An aspartate on one of the target's helices draws together much of this site: in the starting complex it pairs with an arginine from the binder, while a tryptophan and another arginine lie against it. The target is a MafI family immunity protein from Actinomycetes, possibly just one domain of it, and the surface in question is mostly helical and acidic, with a hydrophobic patch among the carboxylates. The binder is a nanobody.

Target sequence: MTDADPLVRPLAEIVVELAWMLESSIDEDGEPRGAIKTLDWVAGVFDCLTADQRLRLIEVIAGIAAEAELGPRREFLEAFASDFGLAEEDDE

Starting nanobody: EVQLVESGGGLVQPGGSLRLSCAASGFYFEYSSLSWVRQAPGKGLEWIGRINFWGRTRYNPSLKSLVTISRDNSKNTLYLQMNSLRAEDTATYYCARGSSSSIEGLSIWGQGTTVTVSS

All structures and binding outcomes here are computer predictions, not measurements. Residues are numbered sequentially along each chain, without an antibody numbering scheme. Each candidate makes one swap in the template, meaning the best design so far, which at first is the starting nanobody.

## Candidate 1: position 100

Swapping serine 100 to glutamine in CDR3 is predicted to be deleterious. The serine rests against the target's Pro72 and hydrogen bonds to its Glu75, whereas the variant has no reliable pose. Glutamine can donate hydrogen bonds too, but its amide may reach too far for such a close partner.

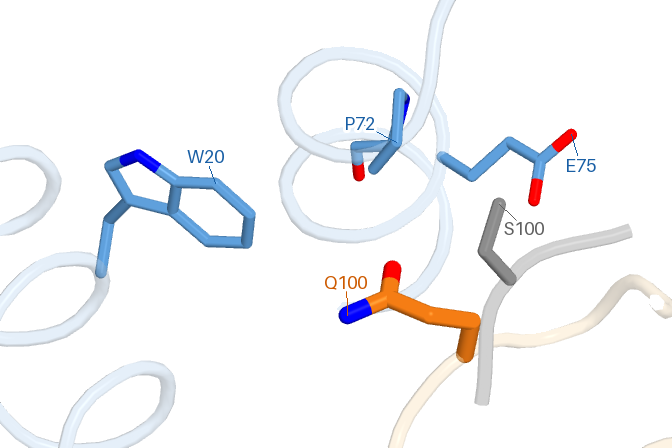
Serine 100 to glutamine, with the old side chain in gray, the new one in orange, and the target's Trp20, Pro72 and Glu75 in blue. The close-ups each come from a single predicted structure, whose polar contacts are dashed; the discussion ignores those that don't recur across predictions.

## Candidate 2: position 101

Next door, serine 101 to glycine is predicted to be neutral, and the template stays. The serine holds the target's Glu75 through both backbone and hydroxyl, and glycine keeps the backbone bond. Elsewhere, the binder's Arg58 gains contact with the target's Ala79, while its Tyr28 loses a hydrogen bond to the target's Glu31. On balance, the hydroxyl looks dispensable.

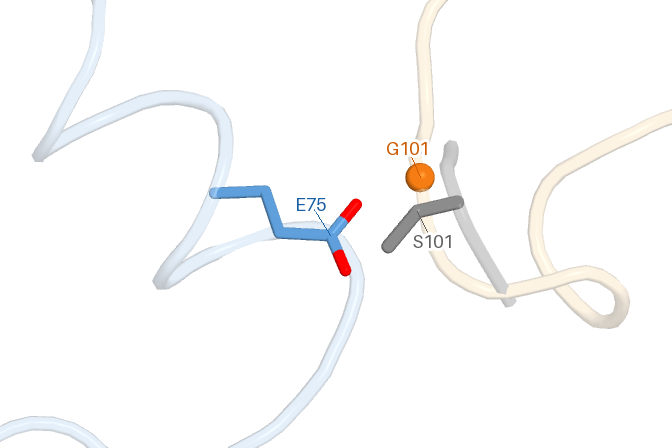
Serine 101 to glycine, beside the target's Glu75.

## Candidate 3: position 58

In CDR2, arginine 58 to leucine ranks worse. The arginine forms a salt bridge with the target's Glu78, and the leucine variant cannot be placed with confidence. A shorter, uncharged side chain is probably a poor match for these acidic surroundings.

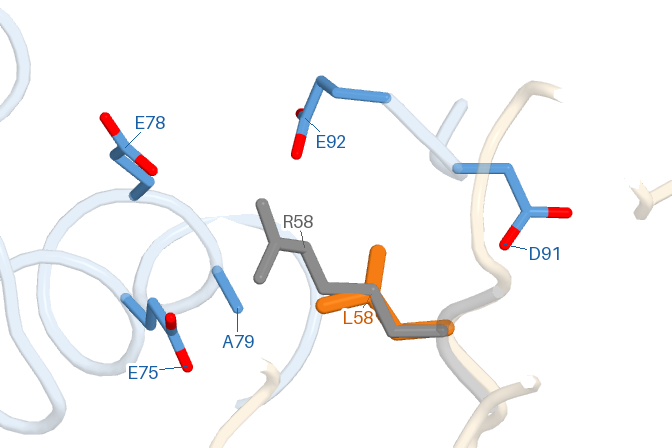
Arginine 58 to leucine, with the target's Glu75, Glu78, Ala79, Asp91 and Glu92.

## Candidate 4: position 52

Changing asparagine 52 to tyrosine, also in CDR2, is expected to reduce affinity. The asparagine only grazes the target's Asp83, so there is little direct contact to lose, yet the binding mode becomes uncertain. The contacts do not explain this, though the ring might crowd the loop.

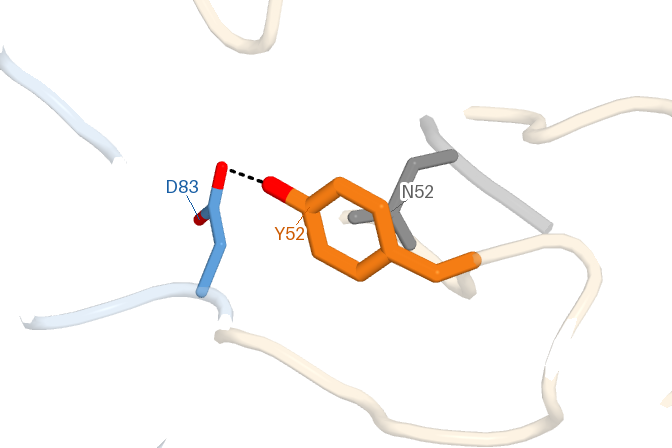
Asparagine 52 to tyrosine, near the target's Asp83.

## Candidate 5: position 32

The CDR1 swap of serine 32 to glutamine is predicted to be harmful. The serine sits just within reach of the target's Asp27. A longer polar side chain could in principle close the gap, but no dependable pose emerges, perhaps because there is room here only for something small.

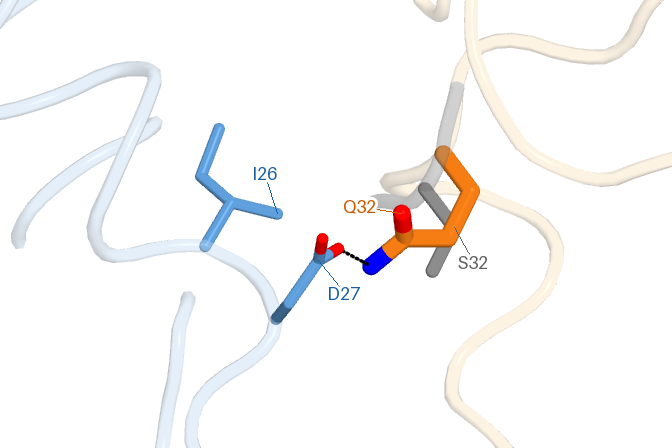
Serine 32 to glutamine, with the target's Ile26 and Asp27.

## Candidate 6: position 53

With phenylalanine 53 to tryptophan in CDR2, the design ranks worse. The phenyl ring lies on the hydrophobic patch formed by the target's Ile26, Ile36 and Leu39. The variant's contacts are unresolved, but since tryptophan is also aromatic and largely nonpolar, its size or shape is the likelier problem.

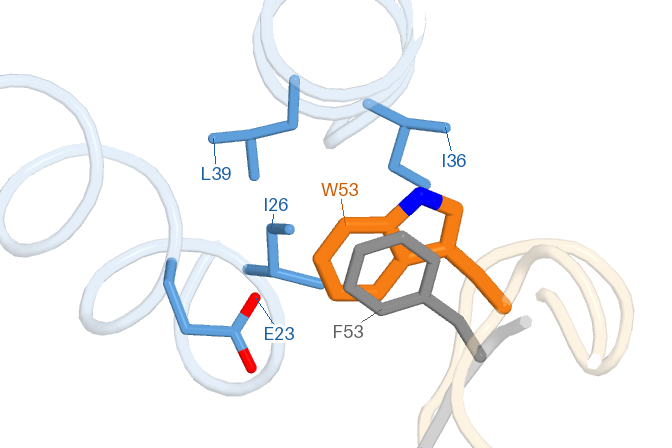
Phenylalanine 53 to tryptophan, among the target's Glu23, Ile26, Ile36 and Leu39.

## Candidate 7: position 53

At the same position, phenylalanine 53 to tyrosine is predicted to be beneficial, and this design becomes the template. The ring stays against the target's Ile26 and Ile36, gives up Leu39, and now both touches Glu23 and hydrogen bonds to it. Tyrosine seems to suit the edge of the patch, offering a ring of the same size to the isoleucines and a hydroxyl to the carboxylate.

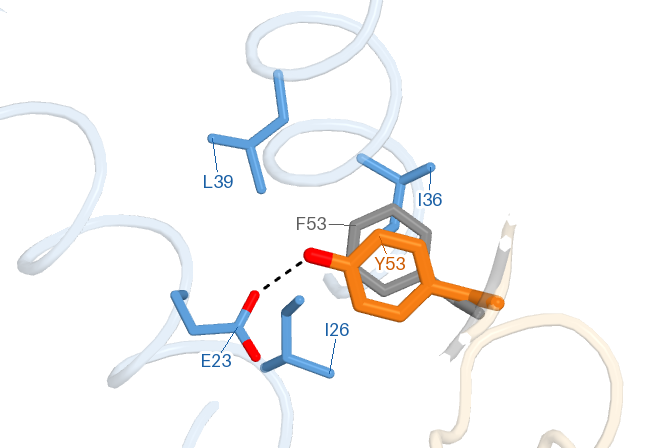
Phenylalanine 53 to tyrosine, among the target's Glu23, Ile26, Ile36 and Leu39.

## Candidate 8: position 101

Back in CDR3, serine 101 to leucine is expected to reduce affinity. Where serine makes well-defined hydrogen bonds to the target's Glu75, leucine leaves the complex poorly defined. Since glycine is tolerated, the missing hydroxyl is unlikely to be the cause. More plausibly, nonpolar bulk keeps the backbone from approaching the carboxylate.

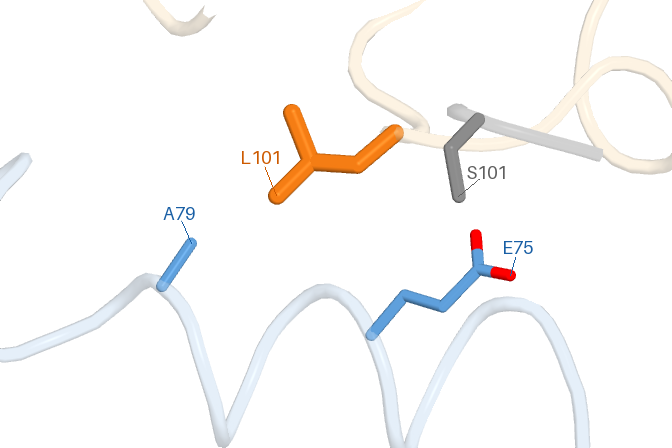
Serine 101 to leucine, with the target's Glu75 and Ala79.

## Candidate 9: position 52

Asparagine 52 to leucine ranks far worse. The asparagine still only brushes the target's Asp83, and the variant has no trustworthy placement. Leucine is close to asparagine in size, so bulk alone hardly accounts for both this result and the tyrosine one. The polar amide may help to shape CDR2, or be easier to bury near an acid.

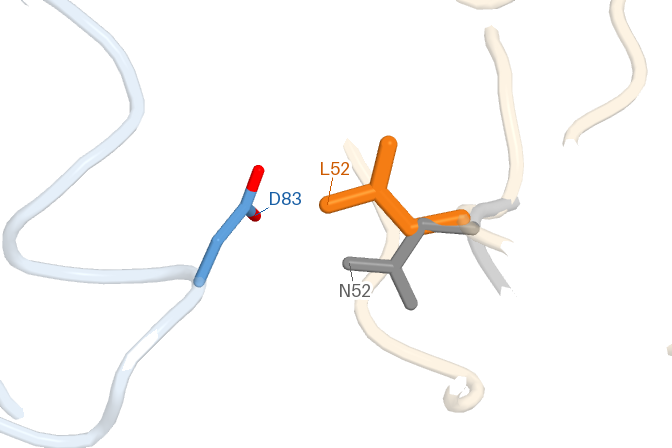
Asparagine 52 to leucine, laid onto the template's pose beside the target's Asp83.

## Candidate 10: position 31

In CDR1, tyrosine 31 to leucine is predicted to be strongly deleterious. The tyrosine spreads across the target's Pro32, Arg33 and Ile36, about a turn of helix, and with leucine the nanobody finds no convincing seat. A branched aliphatic group presumably cannot cover the surface that a broad, flat ring does.

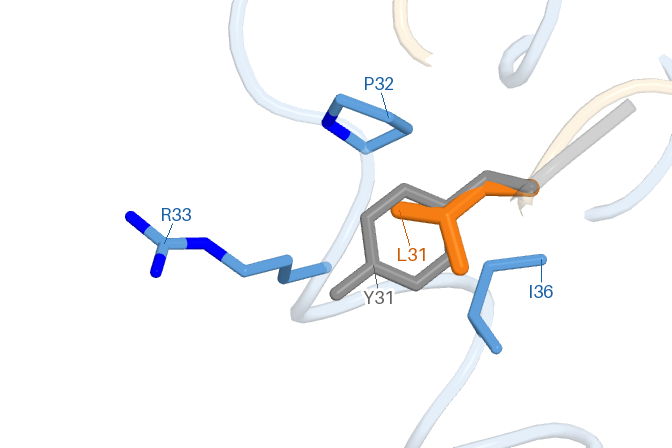
Tyrosine 31 to leucine, with the target's Pro32, Arg33 and Ile36.

## Candidate 11: position 99

Taking serine 99 to glycine in CDR3 is predicted to be harmless, but it brings no gain and is not kept. Either residue makes only glancing contact with the target's Glu75, so the side chain appears to matter little. The binder's Arg56 picks up a hydrogen bond to the backbone of the target's Asp83, with no evident benefit.

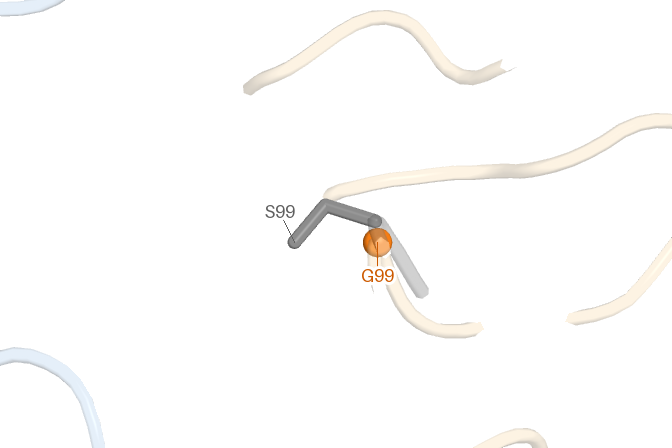
Serine 99 to glycine, with no target residue close enough to be drawn.

## Candidate 12: position 50

Arginine 50 to glycine, in CDR2, is expected to reduce affinity sharply. This is the arginine that forms the salt bridge with the target's Asp83, and without it the pose is in doubt. Loss of the charge pair is the obvious reading, although glycine could also leave a cavity and loosen the backbone.

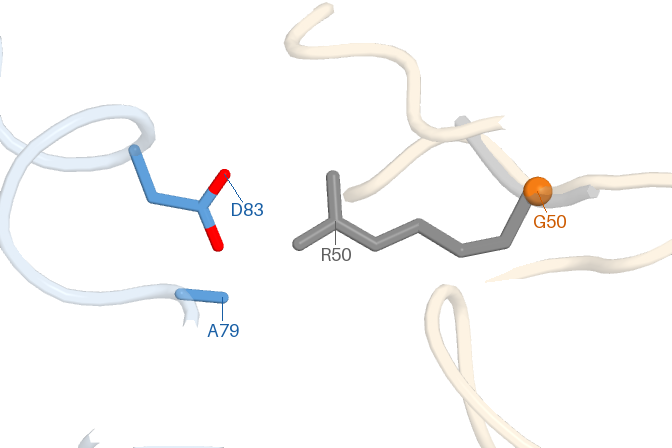
Arginine 50 to glycine, laid onto the template's pose with the target's Ala79 and Asp83.

## Candidate 13: position 57

Further along CDR2, threonine 57 to tryptophan is predicted to be very harmful. The threonine has only a marginal contact with Glu89 in the target's acidic tail, and the variant gives no firm picture of the interface. A large indole may obstruct that tail or disturb CDR2, but the contacts do not settle the matter.

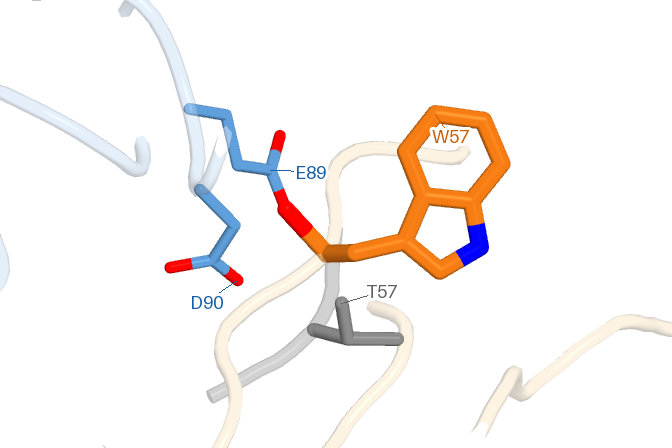
Threonine 57 to tryptophan, near the target's Glu89 and Asp90.

## Candidate 14: position 53

The swap of tyrosine 53 to glutamine ranks far worse. Tyrosine combines a hydrogen bond to the target's Glu23 with packing against its Ile26 and Ile36. Glutamine could in principle supply the bond, yet it yields no credible pose. Taken with phenylalanine and tryptophan, this suggests that a six-membered aromatic ring provides the basic fit and the hydroxyl adds to it.

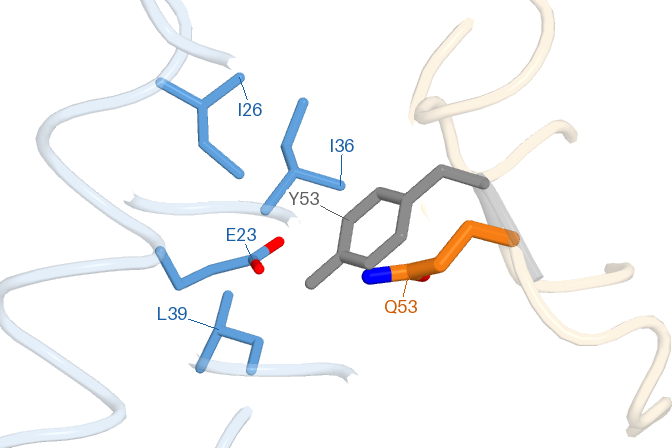
Tyrosine 53 to glutamine, among the target's Glu23, Ile26, Ile36 and Leu39.

## Candidate 15: position 105

In CDR3, glycine 105 to tyrosine is expected to enhance affinity greatly, and it joins Tyr53 in the template. The glycine has no consistent contact with the target, whereas the tyrosine lies against the target's Pro72. Aromatic faces pair well with proline rings, and this one probably helps by extending the interface without costing an existing contact. Replacing glycine may also stiffen the loop.

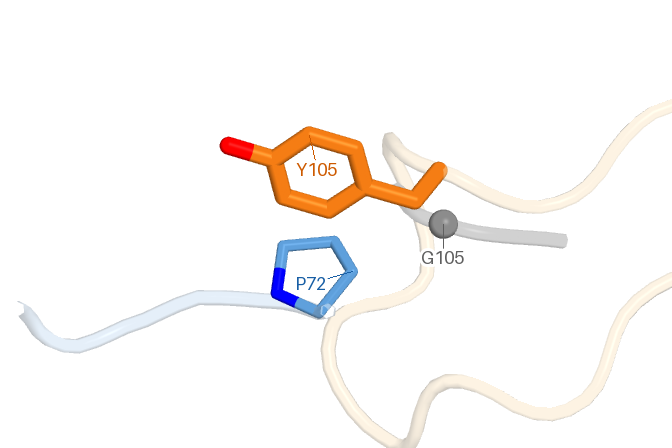
Glycine 105 to tyrosine, beside the target's Pro72.

## Candidate 16: position 33

Serine 33 to isoleucine, in CDR1, is predicted to be helpful and is carried into the template. The serine scarcely reaches the target's Glu23, while isoleucine settles against it. A glutamate has nonpolar methylenes behind its charge, and the larger side chain plausibly fills space alongside them, on the same target residue that the binder's Tyr53 engages.

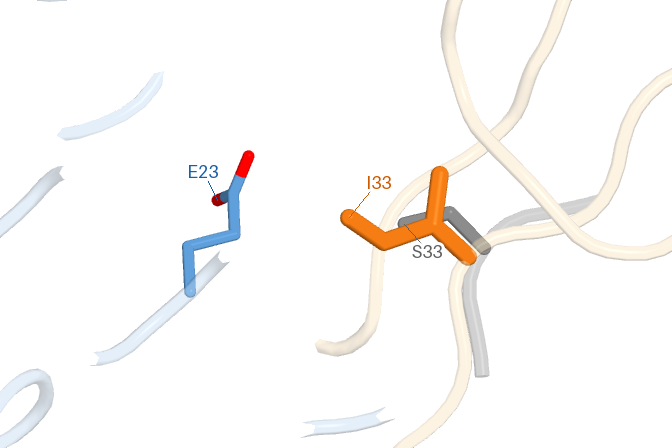
Serine 33 to isoleucine, beside the target's Glu23.

## Candidate 17: position 56

Changing arginine 56 to tryptophan in CDR2 is predicted to be deleterious, so the arginine stays. It leans on the target's Asp83 and hydrogen bonds to the backbone of the neighbouring Ser82. Tryptophan keeps the packing but drops the bond, and the binder's Trp54 also loses touch with the target's Ala43. Those losses, along with the removal of a positive charge near an acidic surface, probably account for the result.

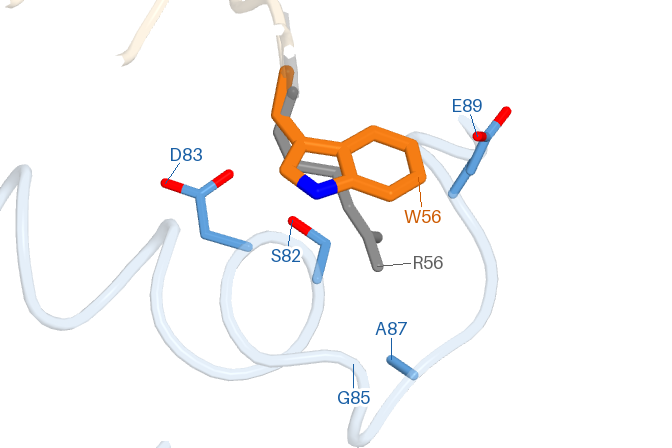
Arginine 56 to tryptophan, with the target's Ser82, Asp83, Gly85, Ala87 and Glu89.

## What this target wants

The best design carries three swaps: serine 33 to isoleucine, phenylalanine 53 to tyrosine and glycine 105 to tyrosine. It ranks far better than the starting nanobody, and its interface is predicted with confidence.

Final nanobody: EVQLVESGGGLVQPGGSLRLSCAASGFYFEYSILSWVRQAPGKGLEWIGRINYWGRTRYNPSLKSLVTISRDNSKNTLYLQMNSLRAEDTATYYCARGSSSSIEYLSIWGQGTTVTVSS

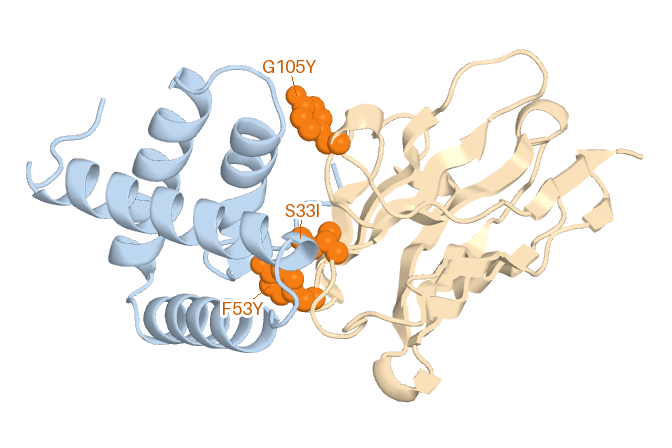
The whole final complex, with the target in pale blue, the binder in pale orange and the side chains that differ from the start as orange spheres.

The predictions favor aromatic rings over the target's nonpolar surfaces. The binder's Tyr31 covers the target's Pro32, Arg33 and Ile36, its Tyr53 spans the boundary between the target's isoleucines and Glu23, and its Tyr105 covers the target's Pro72. An isoleucine at binder position 33 adds packing against that same glutamate. The binder's Trp54 lies among the target's Leu39, Asp40, Ala43, Asp83 and Phe84, and its Tyr28 meets the target's Glu31 and Pro32, though neither ring is tested by a swap.

Around the acids, the predictions favor arginines and small hydrogen bond donors. The binder's Arg50 and Arg56 converge on the target's Asp83, its untested Arg97 pairs with the target's Asp27, and its Ser100 and Ser101 hold the target's Glu75. Arginine is also preferred to leucine at binder position 58, although in the final complex it rests on the target's Ala79 without the original salt bridge.

The changes to avoid in the binder, as modelled, are removing the arginines at 50, 56 and 58, giving up the rings at 31 and 53, enlarging 53 to tryptophan, and adding bulk at 32, 57, 100 or 101. Position 52 is best left as asparagine, while 99 and 101 tolerate glycine. A residue that makes little contact does not necessarily have room to grow: added size is favored at 33 and 105, where the new side chain finds target surface to lie on and leaves the existing contacts intact.